# Reading the interface of a minibinder for a PemK-like protein

The target is a PemK-like protein, a relative of the toxins in bacterial toxin–antitoxin systems.

Target sequence: MKGKIILLPFPFTDLTSTKRRPALVLLERPHDVVVAFISSKITKSKELYQILIDKSDTDFPTTGLKISSSIYLDKIATINKNLITGELCQITKALKRKINKRIKKIYHL

Its site combines hydrophobic strand residues, an adjoining loop rich in proline and phenylalanine, and several basic side chains. The starting design, a 73-residue helical minibinder, meets this surface with its second and third helices and its C-terminal residue.

Starting sequence: NHYSKKDRRKIKSFEESLKIMEKKAKKDPKHKKTVKIYKRYLKEFKKAAKKNDKEAIRIYSSLLAIAYAEVMI

In silico complex, binder last:
Amino acid sequence: MKGKIILLPFPFTDLTSTKRRPALVLLERPHDVVVAFISSKITKSKELYQILIDKSDTDFPTTGLKISSSIYLDKIATINKNLITGELCQITKALKRKINKRIKKIYHL
Amino acid sequence: NHYSKKDRRKIKSFEESLKIMEKKAKKDPKHKKTVKIYKRYLKEFKKAAKKNDKEAIRIYSSLLAIAYAEVMI
Repeated sequence: MKGKIILLPFPFTDLTSTKRRPALVLLERPHDVVVAFISSKITKSKELYQILIDKSDTDFPTTGLKISSSIYLDKIATINKNLITGELCQITKALKRKINKRIKKIYHL
Repeated sequence: NHYSKKDRRKIKSFEESLKIMEKKAKKDPKHKKTVKIYKRYLKEFKKAAKKNDKEAIRIYSSLLAIAYAEVMI
């Protein structure tokens, strides 16, 4: 599941709701995944922690996202696999390289 | 005590997160519904922890994290 964009329940809707939140799988464990949350809310504050997936990007259609969104590399959680309600894509090699470069910069110890 | 040490630490952490979310919801009322849902999930987490229901503990921990991220993004 690593490198997939998955769908999670939206917190203020019932389980039958069509509203779901995308998230990028950073690593897979036996019962859980570690994710970075994705949102169409794009803010200028803490831009270092955000990777923009823009509608104008040539690989945007491969994401399955509907609108420009940001990956929030500082909004990380461990999520039980039973809550995964769908999968949108495997991210491209180009997007992996961009994310990996940013991760090294953010989490340099 | 009805909770393990591990579950007591998680509950304390979730309650501290709730305080942060409540402060944000006072400034931005669109988050009030998500804060109410977080409180419900925390109640269910406590029930699961009392029963030592490990599957339910993992599920409600995850739902709490999703609700927290919704407020904090």

None of these binders has been made or assayed, so every structure and binding effect is a prediction. Each variant is compared with the baseline, the best design so far. Target residues are always marked as such; all others belong to the binder.

## 1. K33R + I59V + A67R

K33 in helix 2 rests on target F12. In helix 3, I59 lies against target N80 and L83, and A67 grazes target P11. The calculation strongly disfavors this variant and finds no reliable placement for it. A bulky arginine may not fit beside target P11, though the shorter V59 could also contribute.

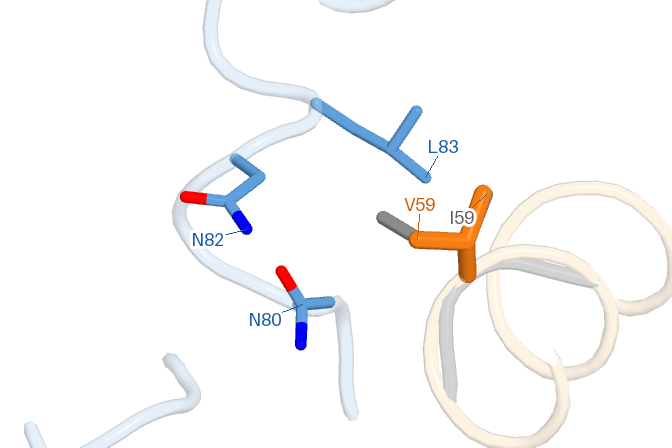
I59V beside target N80, N82 and L83, with the variant laid onto the earlier pose (old side chain gray, new orange, target residues blue). These views use one predicted model apiece and draw its polar contacts as dashes; the discussion ignores those that don't recur across predictions.

## 2. R58L + A65H + A69Y

Along helix 3, R58 brushes target N80, A65 lightly touches target F37, A77 and I79, and A69 sits on target F37. The result is about level with the baseline, which stays. L58 meets target D32 and N80, H65 meets target A77, and Y69 spans target F37 and K75. These gains may be offset as I59 loses target L83 and I73 loses target S39.

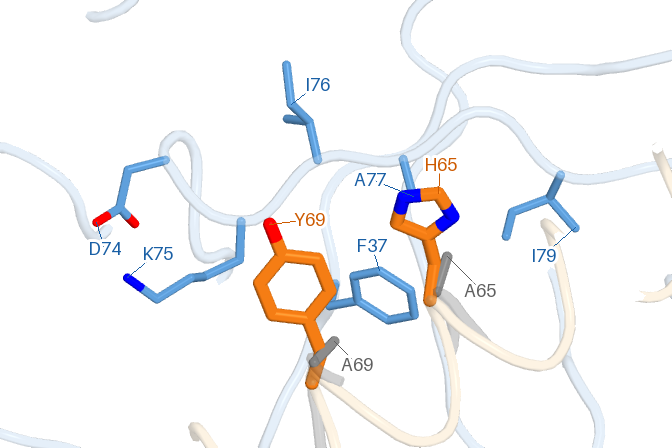
A69Y + A65H with target F37, K75, A77 and their neighbors.

## 3. K54E + A56G

Neither K54 nor A56, both in helix 3, keeps a steady contact with the target. The calculation is essentially indifferent, and the edits are dropped. The replacements also make no lasting contact, which may explain why even a charge reversal matters little.

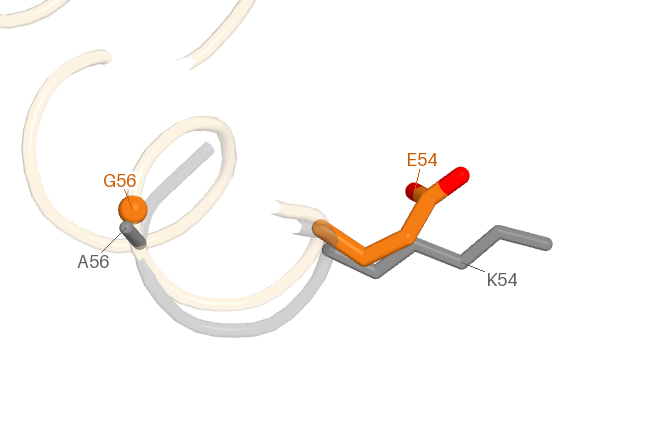
K54E + A56G, with no target residue near enough to draw.

## 4. K33G + E70D + I73F

K33 touches target F12, while E70 in helix 3 lies against target F10 and P11 and forms a salt bridge with target R21. The terminal I73 nestles among target S39, K41, Y72 and K75, with a backbone hydrogen bond to target K41. This combination is disfavored, and its placement is uncertain. Aspartate may be too short for the salt bridge, glycine may loosen helix 2, or phenylalanine may fit poorly; the effects cannot be separated.

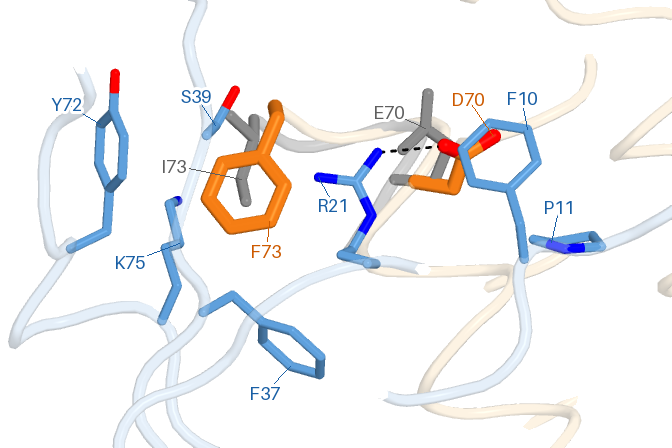
I73F + E70D among target residues including P11, R21, S39, Y72 and K75.

## 5. T34I

T34 in helix 2 sits against target P11. The calculation favors the edit, and this variant becomes the baseline. I34 touches the same proline, so the likely gain lies in the quality of the contact. Isoleucine keeps threonine's branched shape but offers the nonpolar ring more hydrocarbon and no hydroxyl to bury.

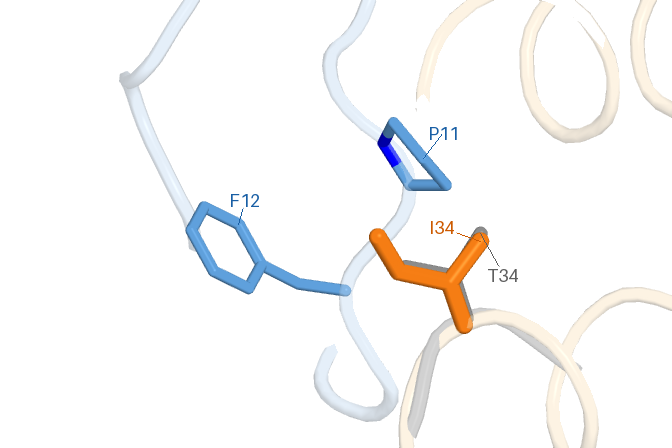
T34I next to target P11 and F12.

## 6. K30L + Y41Q + I66V

In helix 2, K30 lies near the like charge of target K41, and Y41 skims target P11 and F12. I66 in helix 3 contacts target L8, P9, F37 and I79. The variant is disfavored. L30 reaches target F12 and Q41 still grazes target P11, but V66 retains only target F37, and I59 loses target L83. Thinner packing on the hydrophobic patch probably outweighs any relief of repulsion.

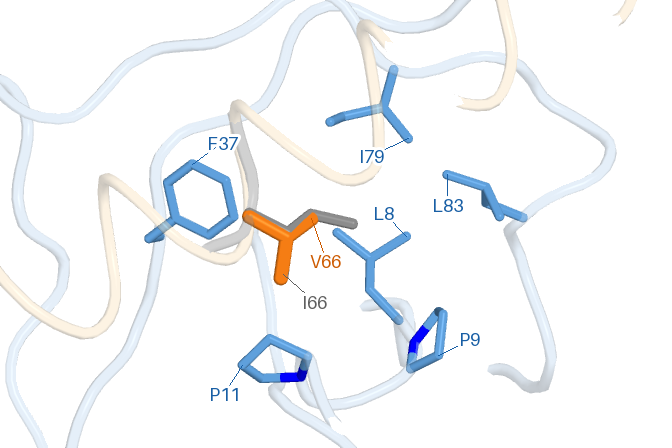
I66V facing target L8, P9, P11, F37, I79 and L83.

## 7. E55K

E55 in helix 3 makes only glancing contact with target N82. Reversing its charge leaves the prediction about the same, and the baseline stands. K55 is just as peripheral, and an added contact between S62 and target L83 brings no evident benefit.

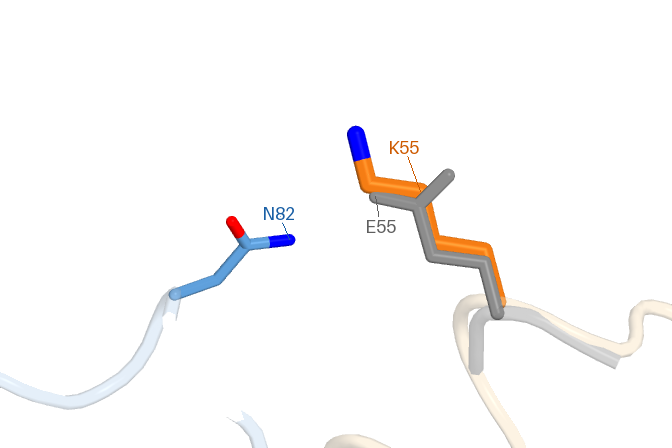
E55K near target N82.

## 8. H31N + K33R

H31 in helix 2 has no steady target partner, and in this baseline K33 leans on target T13. The pair is neither favored nor disfavored, so it is not kept. N31 stays unengaged, R33 only brushes target T13, and A67 loses its packing against target P11, apparently at little cost.

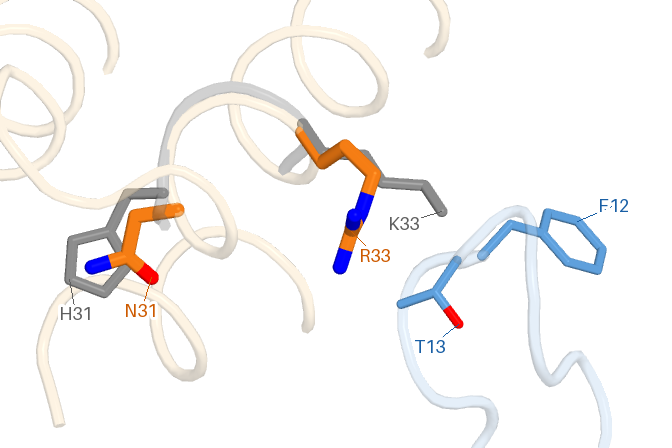
K33R + H31N alongside target F12 and T13.

## 9. R8L + H31N + E55K

R8 in helix 1 and H31 lack steady target contacts, while E55 grazes target N82. Again the calculation shows no real preference, and the baseline holds. L8 and N31 find no partner, K55 remains marginal, and A67 slips off target P11. The edited positions seem too peripheral to matter much.

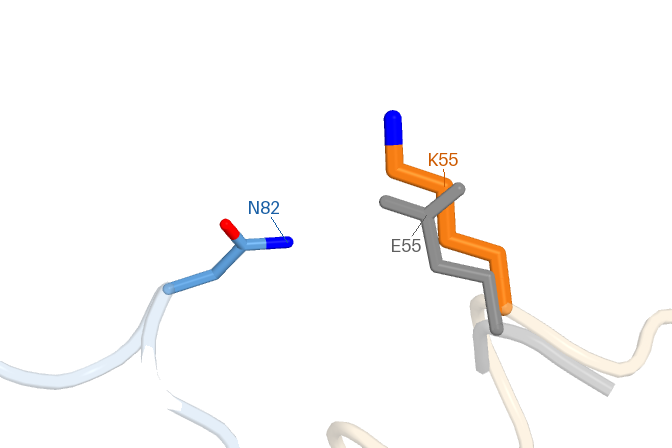
E55K beside target N82.

## 10. K33R + N52G + E55K

K33 rests on target T13, N52 sits in a loop with no steady target partner, and E55 skims target N82. The variant roughly ties with the baseline and is set aside. R33 now lies on target F12 and forms a salt bridge with target D14, while G52 and K55 make no lasting contact. Salt bridges often yield little because both charges must give up some contact with water, which may apply here.

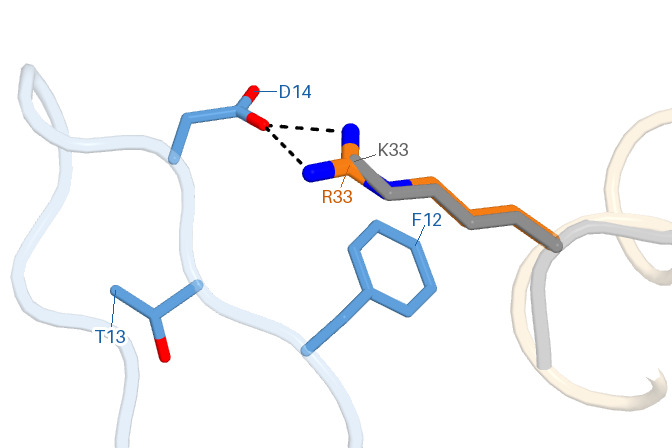
K33R with target F12, T13 and D14.

## 11. K33R

Here the lysine touching target T13 is replaced on its own. The computed effect is negligible, so K33 stays. R33 again pairs with target D14, suggesting that this salt bridge is worth about as much as the packing it replaces.

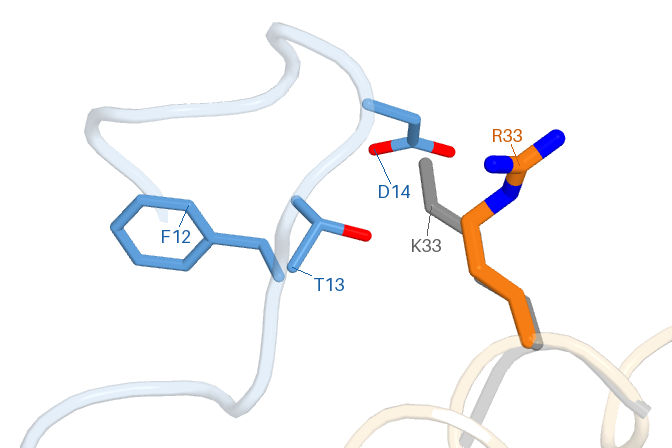
K33R near target F12, T13 and D14.

## 12. N52G

N52, in the loop before helix 3, has no consistent target contact. The edit is neutral in the calculation and is not retained. G52 also finds no partner, and the extra backbone freedom of glycine appears to offer nothing here.

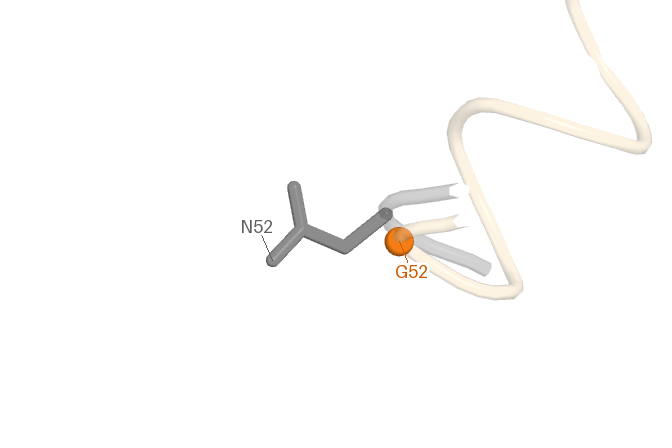
N52G, with no target residue within drawing range.

## 13. I34L + S62H

I34 covers target P11. S62 in helix 3 fits against target I79 and hydrogen-bonds to the backbone of target N80. The variant is strongly disfavored, with no dependable bound arrangement. A serine that reaches the target's backbone implies a close approach, probably too close for a histidine ring, although I34L may share the blame.

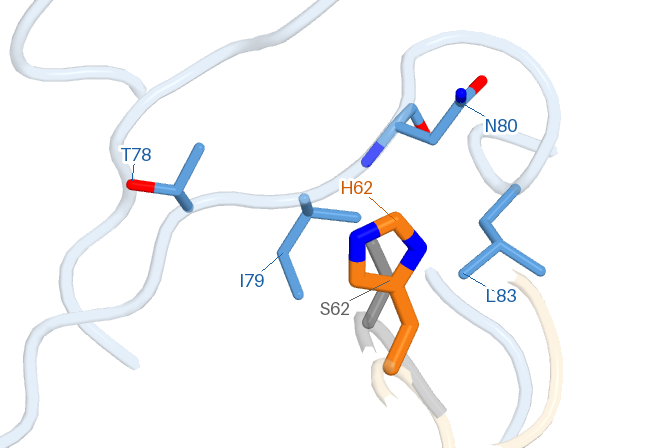
S62H beside target T78, I79, N80 and L83.

## 14. I37Y + S62Y

I37 in helix 2 lies across target P11, F12 and T13, while S62 engages target I79 and N80. The calculation disfavors this pair by a wide margin and cannot place the binder with confidence. Crowding at position 62 is again plausible, but a tyrosine at 37 could also disturb the fit against the target's loop.

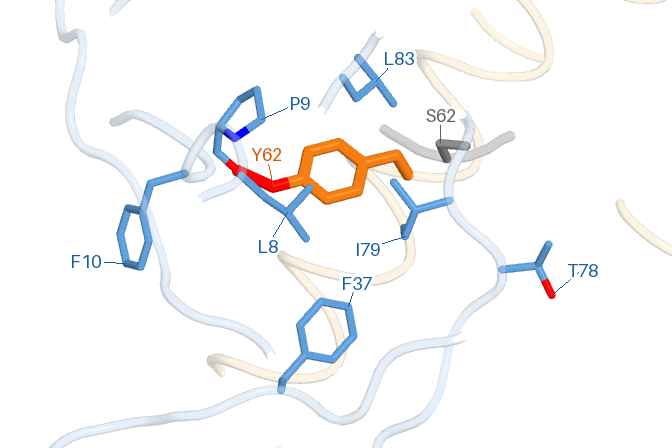
S62Y among target residues including L8, F37, T78, I79 and L83.

## 15. S17N + K33R + Y60W

S17 in helix 1 and Y60 in helix 3 have no steady target contacts; K33 touches target T13. This variant is favored, and all three edits enter the baseline. N17 and W60 remain off the interface, R33 only grazes target T13, and R58 now settles against target N80. The contacts do not clearly explain the gain. Since K33R alone is neutral, one or both of the other edits may help, perhaps by adjusting how the helices sit together.

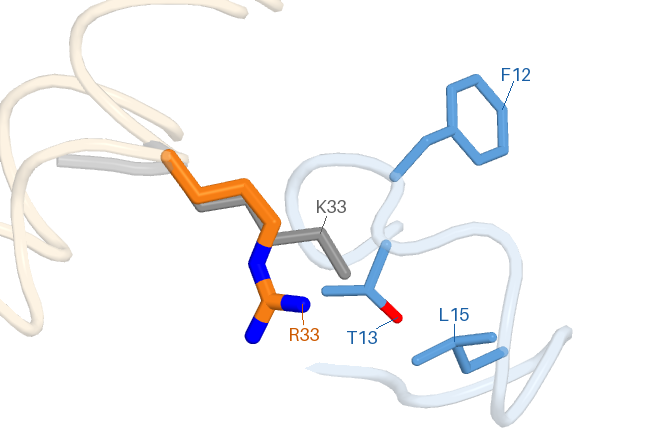
K33R next to target F12, T13 and L15.

## 16. E16K + R58E

E16 in helix 1 has no regular target partner, and R58 lies against target N80. The calculation favors the pair, and both edits are carried forward. E58 hydrogen-bonds to target N80, K16 stays unengaged, and K30 no longer sits near target K41. The new bond and reduced repulsion are plausible reasons, but neither edit is tried alone.

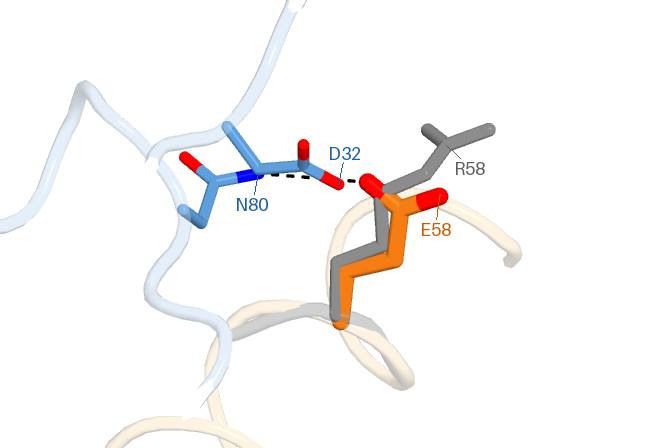
R58E with target D32 and N80.

## 17. S62N + A69M

S62 contacts target I79 and the backbone of target N80, while A69 rests on target F37. The variant is heavily disfavored. Yet N62 bonds to the backbones of target T78 and N80 and touches target I79 and L83, and M69 adds target K75. Elsewhere, target P9 contacts L63 instead of I66, and E58 presses on target N80 and nears the like charge of target D32. The larger side chains may shift helix 3 into a poorer fit despite their extra contacts.

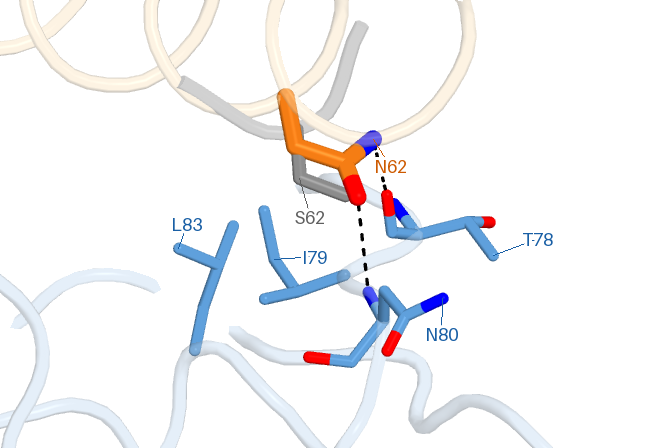
S62N facing target T78, I79, N80 and L83.

## 18. R40V + E58Y + I73E

R40 in helix 2 has no steady target contact, E58 bonds to target N80, and I73 sits among target S39, K41, Y72 and K75. The calculation strongly disfavors these edits. V40 remains unengaged, Y58 bonds to target D32 instead, and E73 pairs with target R21 and bonds to target S39. M72 gains a backbone hydrogen bond to target K75, while K30 again approaches target K41. Losing the isoleucine's packing and backbone bond probably costs more than the new polar contacts repay, though E58Y may contribute.

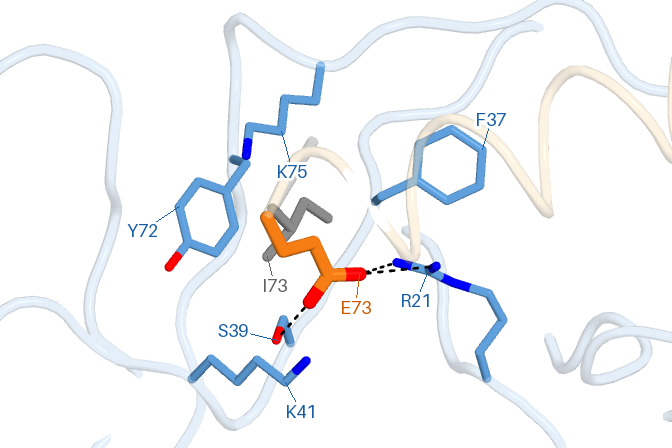
I73E among target R21, F37, S39, K41, Y72 and K75.

## The resulting design

The best design is variant 16, which carries E16K + S17N + K33R + T34I + R58E + Y60W. The calculation strongly favors it over the start and models its interface with confidence.

Final sequence: NHYSKKDRRKIKSFEKNLKIMEKKAKKDPKHKRIVKIYKRYLKEFKKAAKKNDKEAIEIWSSLLAIAYAEVMI

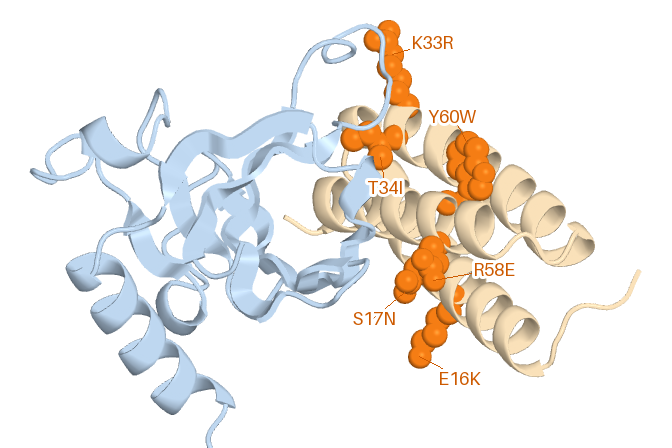
The final complex, with the target pale blue, the binder pale orange and side chains that differ from the start as orange spheres.

## What this target wants

The predictions favor a closely fitted, largely hydrophobic face on helix 3. I66 spans target L8, P9, P11, F37 and I79, with I59 and L63 on target L83 and the small A67 and A69 on target P11 and F37, respectively. Helix 2 lays I37 across the target's loop, and isoleucine is preferred to threonine at 34, the only gain traced to a single edit.

Polar contacts frame this packing: E58 bonds to target N80, the small S62 reaches that residue's backbone, and E70 pairs with target R21. At the terminus, I73 supplies both nonpolar packing and a backbone hydrogen bond.

The calculation disfavors variants that enlarge S62, shorten I66 or E70, put arginine at 67, or replace I73 with an aromatic or acidic residue, though each warning comes from combined edits. Extra contacts at the rim, such as a salt bridge to target D14, are predicted to matter less than preserving the central fit.